A glutamate touched by both chains of the starting antibody stands out in this largely helical site on a bacterial putative pterin-4-alpha-carbinolamine dehydratase. Around it lie alanines, a leucine and several charged side chains.

Target sequence: MAYDRTLLSPDALQTFLTQHPAWKHEGGMIRRTYEAPSFLEGIAFVERVAKAAEAADHHPDIDIRWRKVTLALVTHDAGGLTPRDTALAAEADRLFSEGAAVR

Starting antibody Fv: VH: EVQLVESGGGLVQPGGSLRLSCAASGFTLRSYAIHWVRQAPGKGLEWVASIVPKYDYISYADSVKGRFTISADTSKNTAYLQMNSLRAEDTAVYYCARSKKSEDGTYTTPDYWGQGTLVTVSS VL: DIQMTQSPSSLSASVGDRVTITCRASQSIDGEFAWYQQKPGKAPKLLIYSTDNLQSGVPSRFSGSRSGTDFTLTISSLQPEDFATYYCQQGYFASPRLTFGQGTKVEIK

In silico complex, binder last:
């Protein structure tokens, strides 16, 4: 199953956005901004996302503005969104929830 | 020859602790994901915890979070499962297994398993 | 997390029968899918990886397929050594987490 360049169907993308309503489809990417309780907790979240990205060999754009962390995903060599993008987005949401639950 | 050998199982009282070891040979542990999977007597397979040592990327099943700690010592080619606050429902054979990185960049298909080590949690 | 429901939970069959085991994911799969065979007292053995790829050393009578969230293991002509318990397993992209189905016991009729 080497479909790493297979674009998401519109139905698959809509299903993801319905299940993950904090993610937005903008400018050919999916994007979410997380607000962490502190700057250091935002950095810890970014570190967890970075480990997932390295393991998956698929990496988001990461923007950090104090306590706000924005992740943006697209599969550049496929020319659009693929299951790699939505899967990593879902993992990022799970990792953020783990940080909140520890509190 | 690829081998995984679990050890450290035994009888323990509820609330006790055990440390399981998974000694790997025939491959470099750092380059793989290592999983602990348990099987209660007469029951199915239950995932417990995983580590990708190269990135120190770890996940736990909800049933063991806060009680179990997975780790790896790549210099000894060995993974560990530290089990604290053990409960009767933790009684199982504990297998360790490895996954190689797939062509899609994932580590989620165990291809080699150890023979397991029995953990019994009983009063 | 995704839940995997196998059906049937057990079946009886004769040597030579075609056997089909189904595993249904609770939602869209975002990772690798595999099938395992386990005999009593033994560790699980990988049969099928990536939905339909036969692991080295596994007989060609085993095959896997997918339709949506339904995954199927087929044994085209059951042999005496195939009486065992079978598990489906789903992995997750970007996460080393695993989910197993509850198992299907295949017994001699």
């Amino acid at each position: 199953m080497a479909y790493d360049r297979t674009l998401l169907s519109p139905d698959a993308l809509q299903t993801f956005l319905t299940q993950h309503p904090a993610w937005k489809h903008e400018g050919g990417m999916i994007r979410r901004t997380y607000e962490a309780p502190s700057f250091l907790e935002g950095i810890a979240f970014v570190e967890r996302v970075a480990k997932a990205a390295e393991a998956a060999d698929h990496h988001p754009d990461i923007d950090i503005r104090w306590r706000k962390v924005t992740l943006a995903l697209v599969t550049h060599d496929a020319g659009g969104l693929t299951p790699r993008d939505t899967a990593l987005a879902a993992e990022a949401d799970r990792l953020f929830s783990e940080g909140a639950a520890v509190r | 020859e690829v081998q995984l050998v679990e050890s450290g199982g035994g009888l323990v009282q509820p609330g006790g602790s055990l440390r399981l070891s998974c000694a790997a040979s025939g491959f470099t542990l750092r380059s793989y994901a290592i999983h602990w999977v348990r099987q209660a007597p007469g029951k199915g397979l239950e995932w417990v915890a995983s580590i990708v040592p190269k990135y120190d990327y770890i996940s736990y099943a909800d049933s063991v979070k806060g009680r179990f700690t997975i780790s790896a010592d790549t210099s000894k080619n060995t993974a560990y499962l530290q089990m604290n606050s053990l409960r009767a429902e933790d009684t199982a054979v504990y297998y360790c297994a490895r996954s190689k990185k797939s062509e899609d960049g994932t580590y989620t298909t165990p291809d080699y398993w150890g023979q397991g080590t029995l953990v019994t949690v009983s009063s | 997390d995704i839940q995997m429901t196998q059906s049937p939970s057990s079946l009886s069959a004769s040597v030579g029968d075609r056997v089909t085991i189904t595993c249904r994911a609770s939602q869209s799969i975002d990772g690798e899918f595999a099938w395992y065979q386990q005999k009593p007292g033994k560790a699980p053995k990988l049969l099928i990886y990536s939905t339909d790829n036969l692991q080295s050393g596994v007989p060609s009578r085993f095959s896997g397929s997918r339709s949506g969230t339904d995954f199927t293991l087929t044994i085209s002509s059951l042999q005496p050594e195939d009486f065992a318990t079978y598990y489906c397993q789903q992995g997750y992209f970007a996460s080393p987490r695993l989910t197993f189905g509850q198992g299907t016991k295949v017994e001699i009729k």

All structures and outcomes here are computed, with each change judged from a predicted interface rather than measured. Binder residues are marked HC (heavy chain) or LC (light chain), and unmarked residues belong to the target. Numbering runs sequentially along each chain.

## Variant 1

Problem: HC Tyr32, in CDR-H1, has no steady contact with the target. What does changing HC tyrosine 32 to serine do?

Solution: The variant scores level with the starting design, which stays. Serine also makes no steady contact, and HC Tyr107 loses its contact with Ala55. The ring at position 32 seems dispensable.

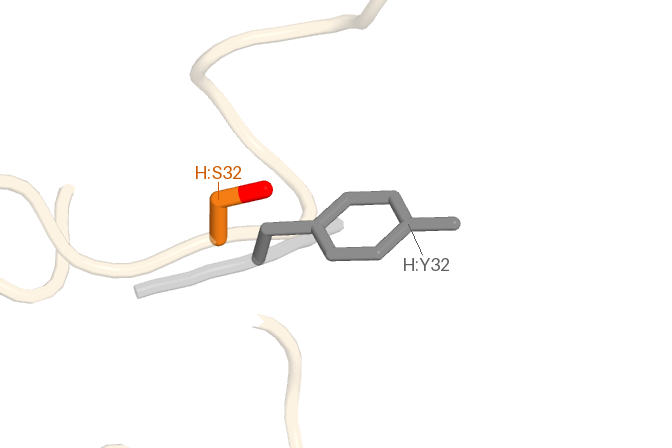
HC tyrosine 32 to serine, with the old side chain gray and the new one orange; target residues, blue in the close-ups, are too distant to appear. The close-ups each come from a single predicted structure, whose polar contacts are dashed; the discussion ignores those that don't recur across predictions.

## Variant 2

Problem: HC Asp104, in CDR-H3, only grazes Met1, Ala2 and Arg84. How does changing HC aspartate 104 to serine fare?

Solution: It is predicted to improve binding and is kept. The serine's backbone hydrogen-bonds to Arg84. That may contribute, although a backbone bond does not require serine in particular.

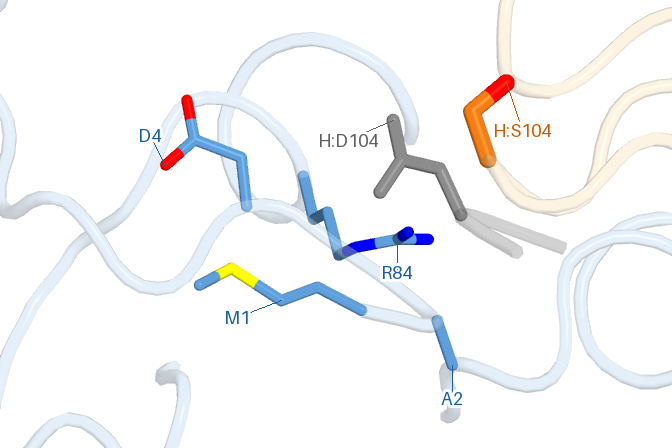
HC aspartate 104 to serine, with target Met1, Ala2, Asp4 and Arg84.

## Variant 3

Problem: HC Ser104 now has a backbone hydrogen bond to Arg84. What follows from changing HC serine 104 to tryptophan?

Solution: The modelled interaction is about as strong, and serine stays. Tryptophan rests against Met1 and Asp4 instead of bonding to Arg84, while LC Ala94 loses contact with Glu91. The new packing may offset those losses.

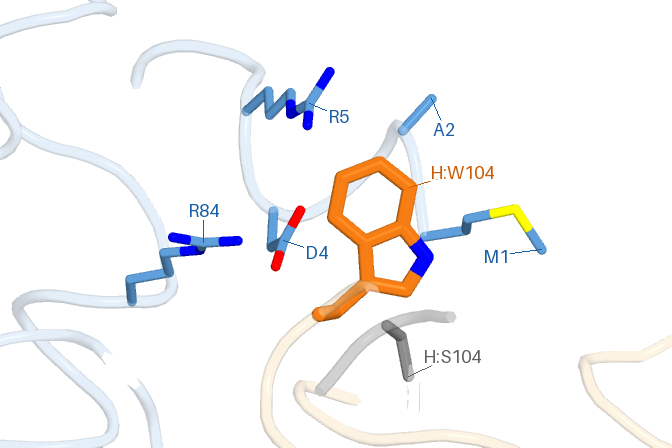
HC serine 104 to tryptophan, with target Met1, Ala2, Asp4, Arg5 and Arg84.

## Variant 4

Problem: LC Phe93, in CDR-L3, lies against Ala56, Arg84 and Ala87. What is the effect of changing LC phenylalanine 93 to glutamate?

Solution: The variant scores below the best design so far and is dropped. Glutamate forms a salt bridge with Arg84, but the ring's packing disappears, as does the backbone bond from HC Asp56 to Lys51. A charge pair apparently cannot replace nonpolar cover over these alanines.

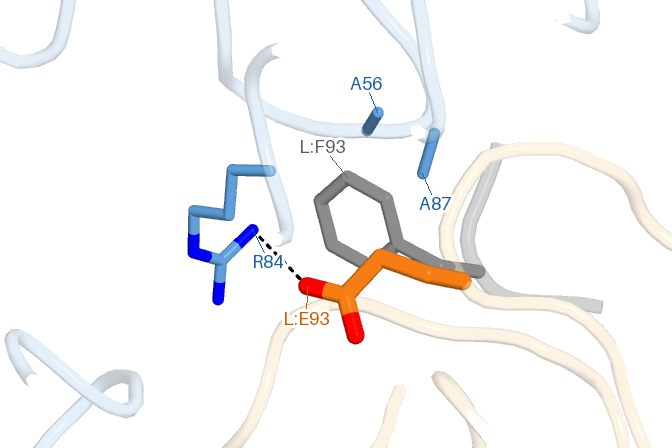
LC phenylalanine 93 to glutamate, with target Ala56, Arg84 and Ala87.

## Variant 5

Problem: LC Arg97, in CDR-L3, forms a salt bridge with Glu91 and touches Arg94 despite their shared charge. How does changing LC arginine 97 to lysine turn out?

Solution: The modelled interaction gets weaker, so arginine stays. Lysine holds no steady contact, though LC Asp30 gains one with Pro83. Charge alone seems insufficient, perhaps because arginine's broad guanidinium group reaches farther and offers more hydrogen bonds.

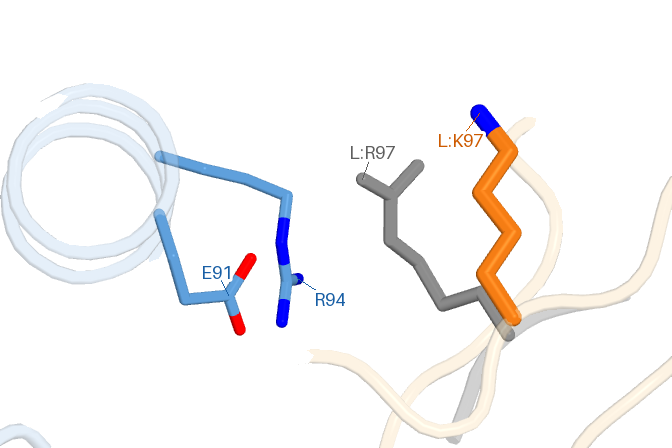
LC arginine 97 to lysine, with target Glu91 and Arg94.

## Variant 6

Problem: LC Ala94, in CDR-L3, sits against Leu88 and Glu91. What happens on changing LC alanine 94 to histidine?

Solution: The change is predicted to impair binding and is discarded. Histidine touches Ala56, Arg84, Ala87 and Leu88, and hydrogen bonds appear from LC Gln27 to Gln19 and from LC Ser95 to Glu91. However, LC Phe93 loses Ala56, suggesting that the bulkier residue crowds its neighbor.

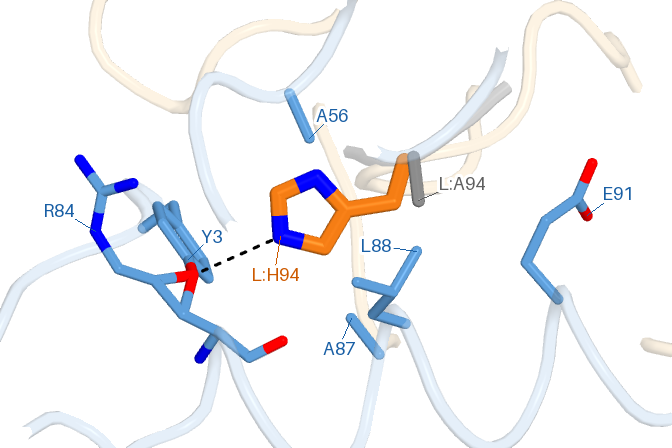
LC alanine 94 to histidine, with target Ala56, Arg84, Ala87, Leu88 and Glu91.

## Variant 7

Problem: LC Pro96, also in CDR-L3, makes no lasting target contact. What comes of changing LC proline 96 to leucine?

Solution: This variant scores above the best design so far and replaces it. Leucine has no lasting contact either. LC Asp30 gains Pro83, LC Ala94 trades Glu91 for Ala87, LC Phe93 loses Ala87, and HC Asp56 loses its backbone bond to Lys51. These shifts do not clearly explain the gain, but removing proline's backbone constraint may let the loop settle differently.

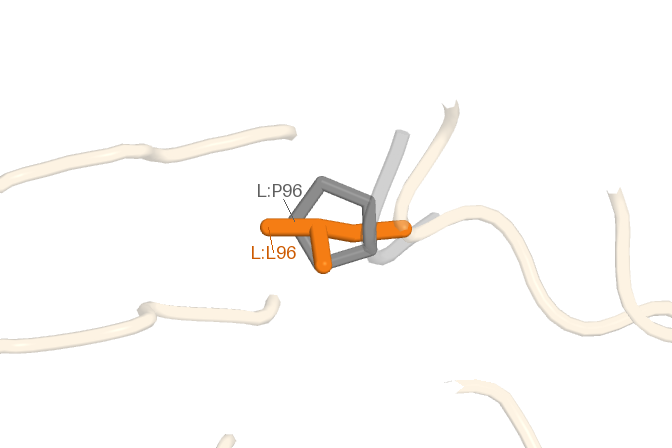
LC proline 96 to leucine, with no target residue close enough to draw.

## Variant 8

Problem: LC Phe93 now contacts Ala56, His58 and Arg84. How does changing LC phenylalanine 93 to valine compare?

Solution: It is predicted to diminish binding, and phenylalanine remains. Valine reaches only Arg84, HC Ser59 loses a hydrogen bond to Arg94, and LC Arg97 comes near that like-charged residue. The position seems to need a ring's reach as well as nonpolar character.

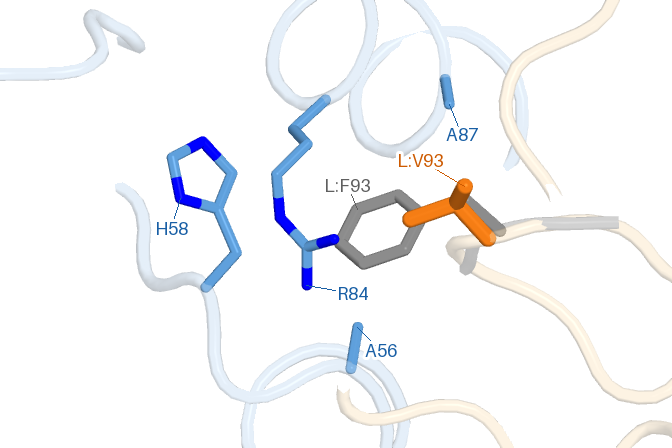
LC phenylalanine 93 to valine, with target Ala56, His58, Arg84 and Ala87.

## Variant 9

Problem: HC Tyr107, in CDR-H3, leans on Ala55. What does changing HC tyrosine 107 to arginine do?

Solution: The variant scores below the best design so far and is set aside. Arginine finds no steady partner, and the antibody shifts on the target. HC Thr106 gains a backbone-to-backbone bond with Ala55 and LC Arg66 meets Tyr3, while HC Ser59 loses its bond to Arg94. The ring probably helps seat the loop on a nonpolar spot.

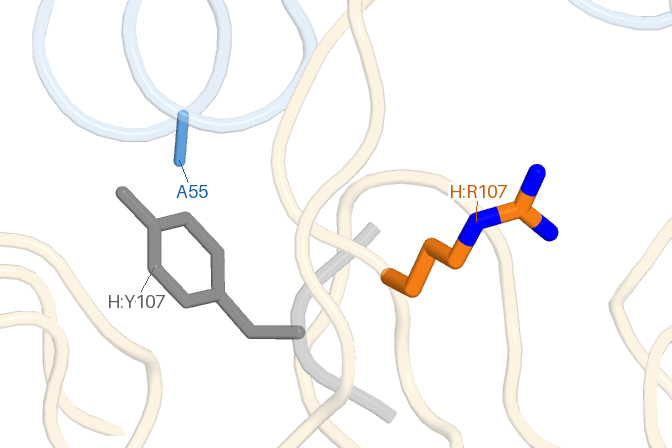
HC tyrosine 107 to arginine, with target Ala55.

## Variant 10

Problem: HC Ser104 still bonds to Arg84 through its backbone. With LC Leu96 in place, what results from changing HC serine 104 to aspartate, the original residue?

Solution: Predicted binding is essentially unchanged, and serine stays. Aspartate now makes the same backbone bond, while HC Lys65 gains packing against Glu98 and LC Phe93 against Ala87. Serine's earlier advantage appears to depend on the surrounding sequence.

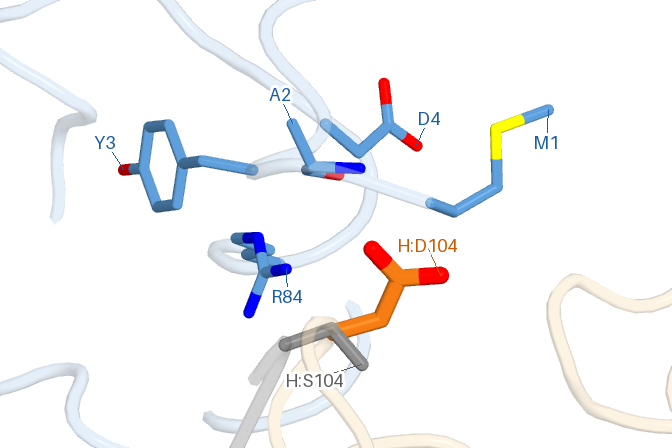
HC serine 104 to aspartate, with target Met1, Ala2, Tyr3, Asp4 and Arg84.

## Variant 11

Problem: HC Lys101, in CDR-H3, lightly brushes Glu54, Ala55 and Asp57. How does changing HC lysine 101 to tyrosine fare?

Solution: The modelled interaction gets much weaker, so lysine is retained. Tyrosine bonds to the backbone of Glu54 and touches Ala55, but the antibody shifts. HC Ser104 loses its bond to Arg84, LC Asp30 leaves Pro83, and LC Arg97 nears the like-charged Arg94. A positive charge beside acidic Glu54 and Asp57 may help orient the binder.

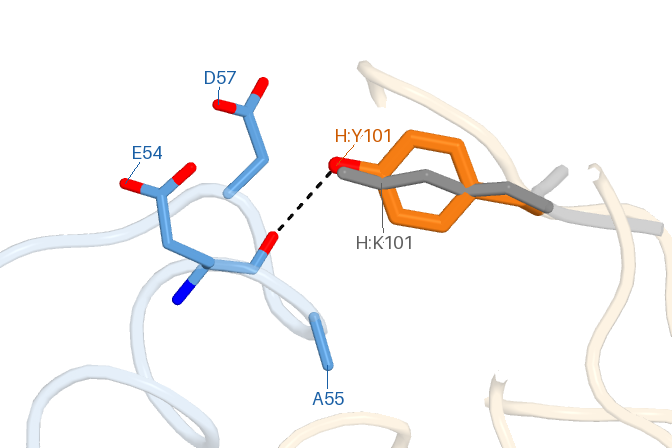
HC lysine 101 to tyrosine, with target Glu54, Ala55 and Asp57.

## Variant 12

Problem: LC Asp30, in CDR-L1, touches Pro83. What is the effect of changing LC aspartate 30 to tyrosine?

Solution: The change is predicted to boost binding and is carried forward. Tyrosine covers both Pro83 and Arg84, and contact with Ala87 passes from LC Ala94 to LC Phe93. A broad aromatic face likely suits the proline ring and long arginine side chain better than a short carboxylate does.

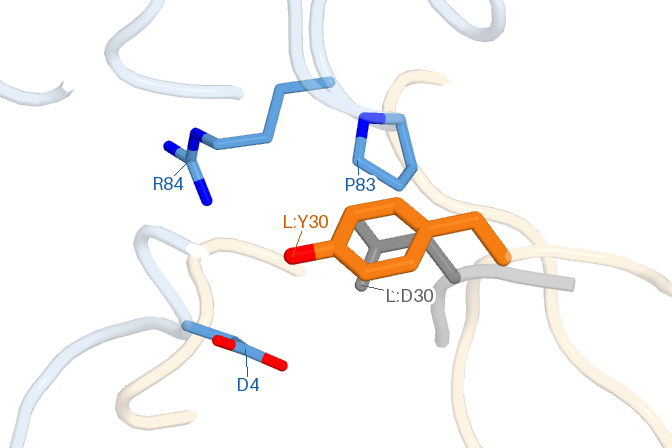
LC aspartate 30 to tyrosine, with target Asp4, Pro83 and Arg84.

## Variant 13

Problem: HC Tyr32 still lacks a steady target contact. What does changing HC tyrosine 32 to serine do in this newer background?

Solution: The variant scores about even with the best design so far and is not adopted. Serine remains unengaged. HC Asp56 regains its backbone bond to Lys51, LC Tyr30 touches Ala87 and LC Arg97 touches Arg94, while HC Ser59 loses its bond to Arg94. The position again looks peripheral.

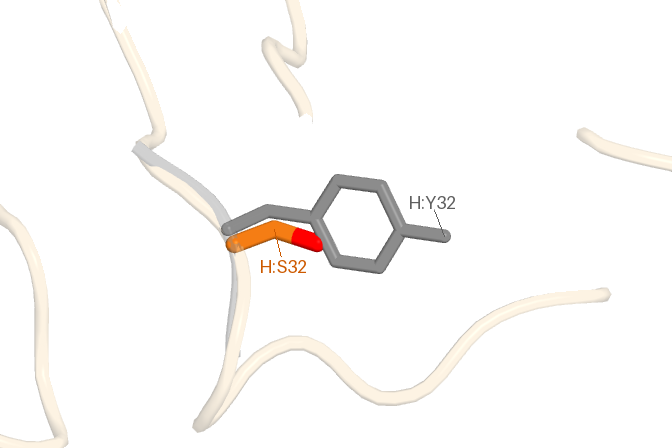
HC tyrosine 32 to serine, with no target residue near enough to show.

## Variant 14

Problem: HC Tyr57, in CDR-H2, lies across Lys51, Ala52 and Ala55 and hydrogen-bonds to Glu91. What follows from changing HC tyrosine 57 to tryptophan?

Solution: The modelled interaction holds steady, and tyrosine stays. Tryptophan keeps the packing without the Glu91 bond. HC Asp56 gains its backbone bond to Lys51 and LC Tyr30 reaches Ala87, while HC Ser59 loses its Arg94 bond and LC Ala94 leaves Leu88. The aromatic surface may matter more than the hydroxyl.

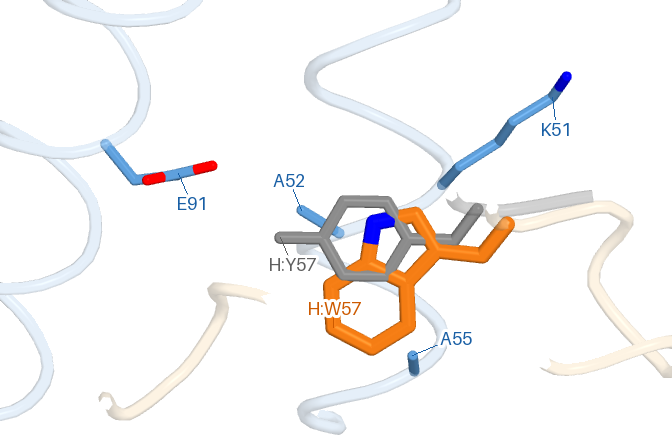
HC tyrosine 57 to tryptophan, with target Lys51, Ala52, Ala55 and Glu91.

## Variant 15

Problem: HC Glu103, in CDR-H3, skims Met1 and Ala2. What happens when changing HC glutamate 103 to lysine reverses its charge?

Solution: Predicted binding hardly moves, so glutamate remains. Lysine skims the same residues, suggesting that charge matters little at this edge.

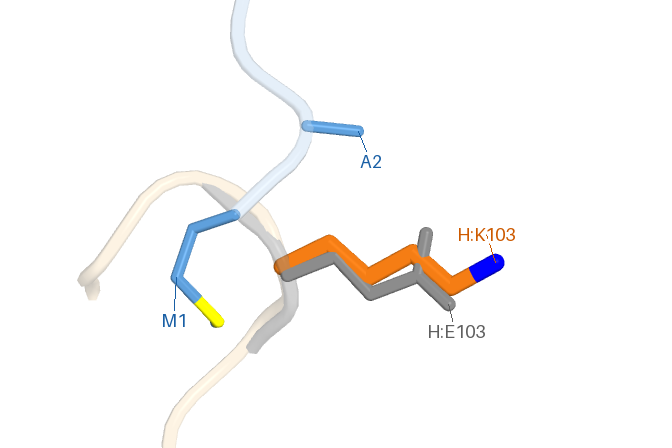
HC glutamate 103 to lysine, with target Met1 and Ala2.

## Variant 16

Problem: LC Tyr30 rests on Pro83 and Arg84. How does changing LC tyrosine 30 to phenylalanine, which removes the hydroxyl, turn out?

Solution: The two designs score alike, and tyrosine stays. Phenylalanine makes the same contacts, which points to the ring as the useful feature.

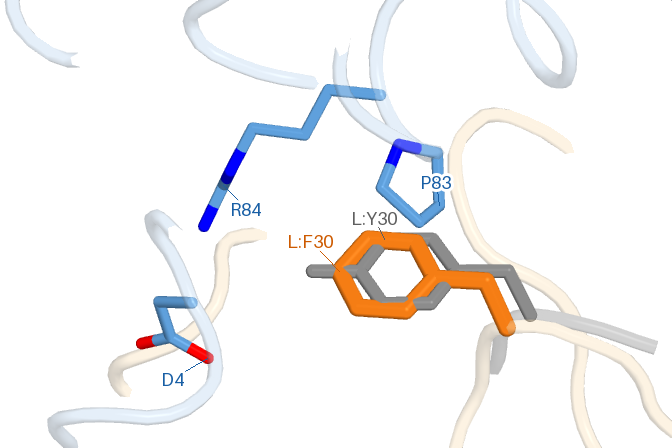
LC tyrosine 30 to phenylalanine, with target Asp4, Pro83 and Arg84.

## Variant 17

Problem: HC Glu103 has only faint contact with Met1 and Ala2. What comes of changing HC glutamate 103 to aspartate?

Solution: The modelled interaction is much the same, and the change is not kept. The shorter acid settles against Ala2, HC Asp56 gains its backbone bond to Lys51, and HC Ser59 loses its bond to Arg94. Side-chain length also seems to matter little here.

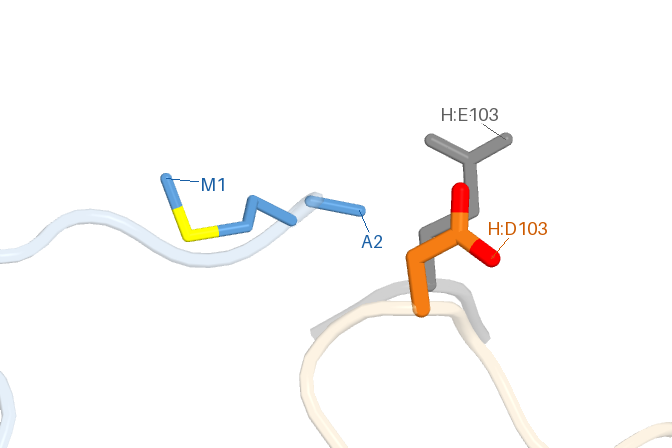
HC glutamate 103 to aspartate, with target Met1 and Ala2.

## Variant 18

Problem: HC Gly105, in CDR-H3, just reaches Ala55 and Ala56. What does changing HC glycine 105 to glutamine do?

Solution: The variant scores on a par with the best design so far, so glycine stays. Glutamine lies against Asp57. There appears to be room for a side chain, but this one brings no evident benefit.

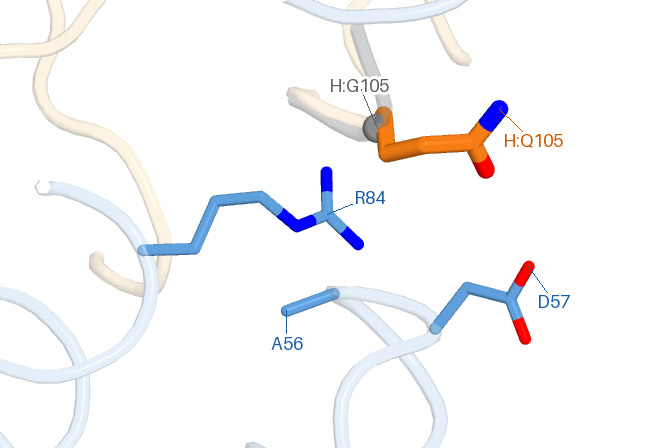
HC glycine 105 to glutamine, with target Ala56, Asp57 and Arg84.

## The resulting design

The best design overall combines HC aspartate 104 to serine, LC proline 96 to leucine and LC aspartate 30 to tyrosine. It scores far above the start, and its interface is predicted with moderate confidence.

Final sequence: VH: EVQLVESGGGLVQPGGSLRLSCAASGFTLRSYAIHWVRQAPGKGLEWVASIVPKYDYISYADSVKGRFTISADTSKNTAYLQMNSLRAEDTAVYYCARSKKSESGTYTTPDYWGQGTLVTVSS VL: DIQMTQSPSSLSASVGDRVTITCRASQSIYGEFAWYQQKPGKAPKLLIYSTDNLQSGVPSRFSGSRSGTDFTLTISSLQPEDFATYYCQQGYFASLRLTFGQGTKVEIK

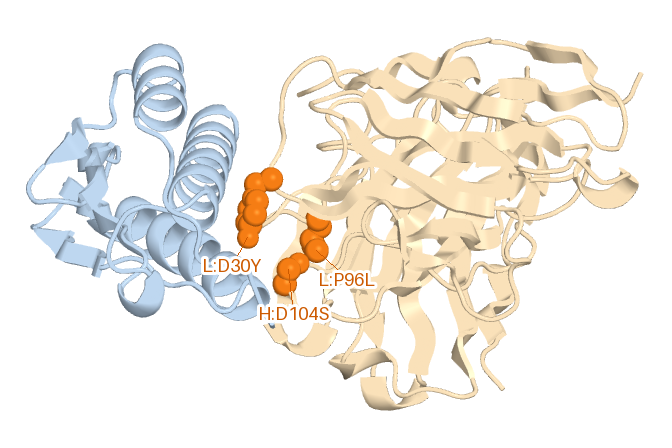
The final complex, with the target pale blue, the binder pale orange and side chains that differ from the start as orange spheres.

## What this target wants

The predictions favor aromatic rings over the target's small nonpolar residues: tyrosine or phenylalanine at LC 30 against Pro83 and neighboring Arg84, LC Phe93 over Ala56 and Ala87, HC Tyr107 on Ala55, and tyrosine or tryptophan at HC 57 across Lys51, Ala52 and Ala55. Within CDR-L3, they prefer small alanine to histidine at LC 94 and leucine to proline at LC 96.

They also favor HC Lys101, which in the final model forms a salt bridge with Asp57 and bonds to the backbone of Ala55. Arginine is preferred to lysine at LC 97, although its Glu91 salt bridge is absent from the final model. HC Tyr55, HC Asp56, HC Ser59 and HC Lys65 contact the target too, but are untested.

HC positions 32, 103 and 105 tolerate the replacements tried, and the preference at HC 104 depends on context. The predictions argue against shrinking or charging LC Phe93, putting arginine at HC 107 and, most strongly, trading HC Lys101 for tyrosine.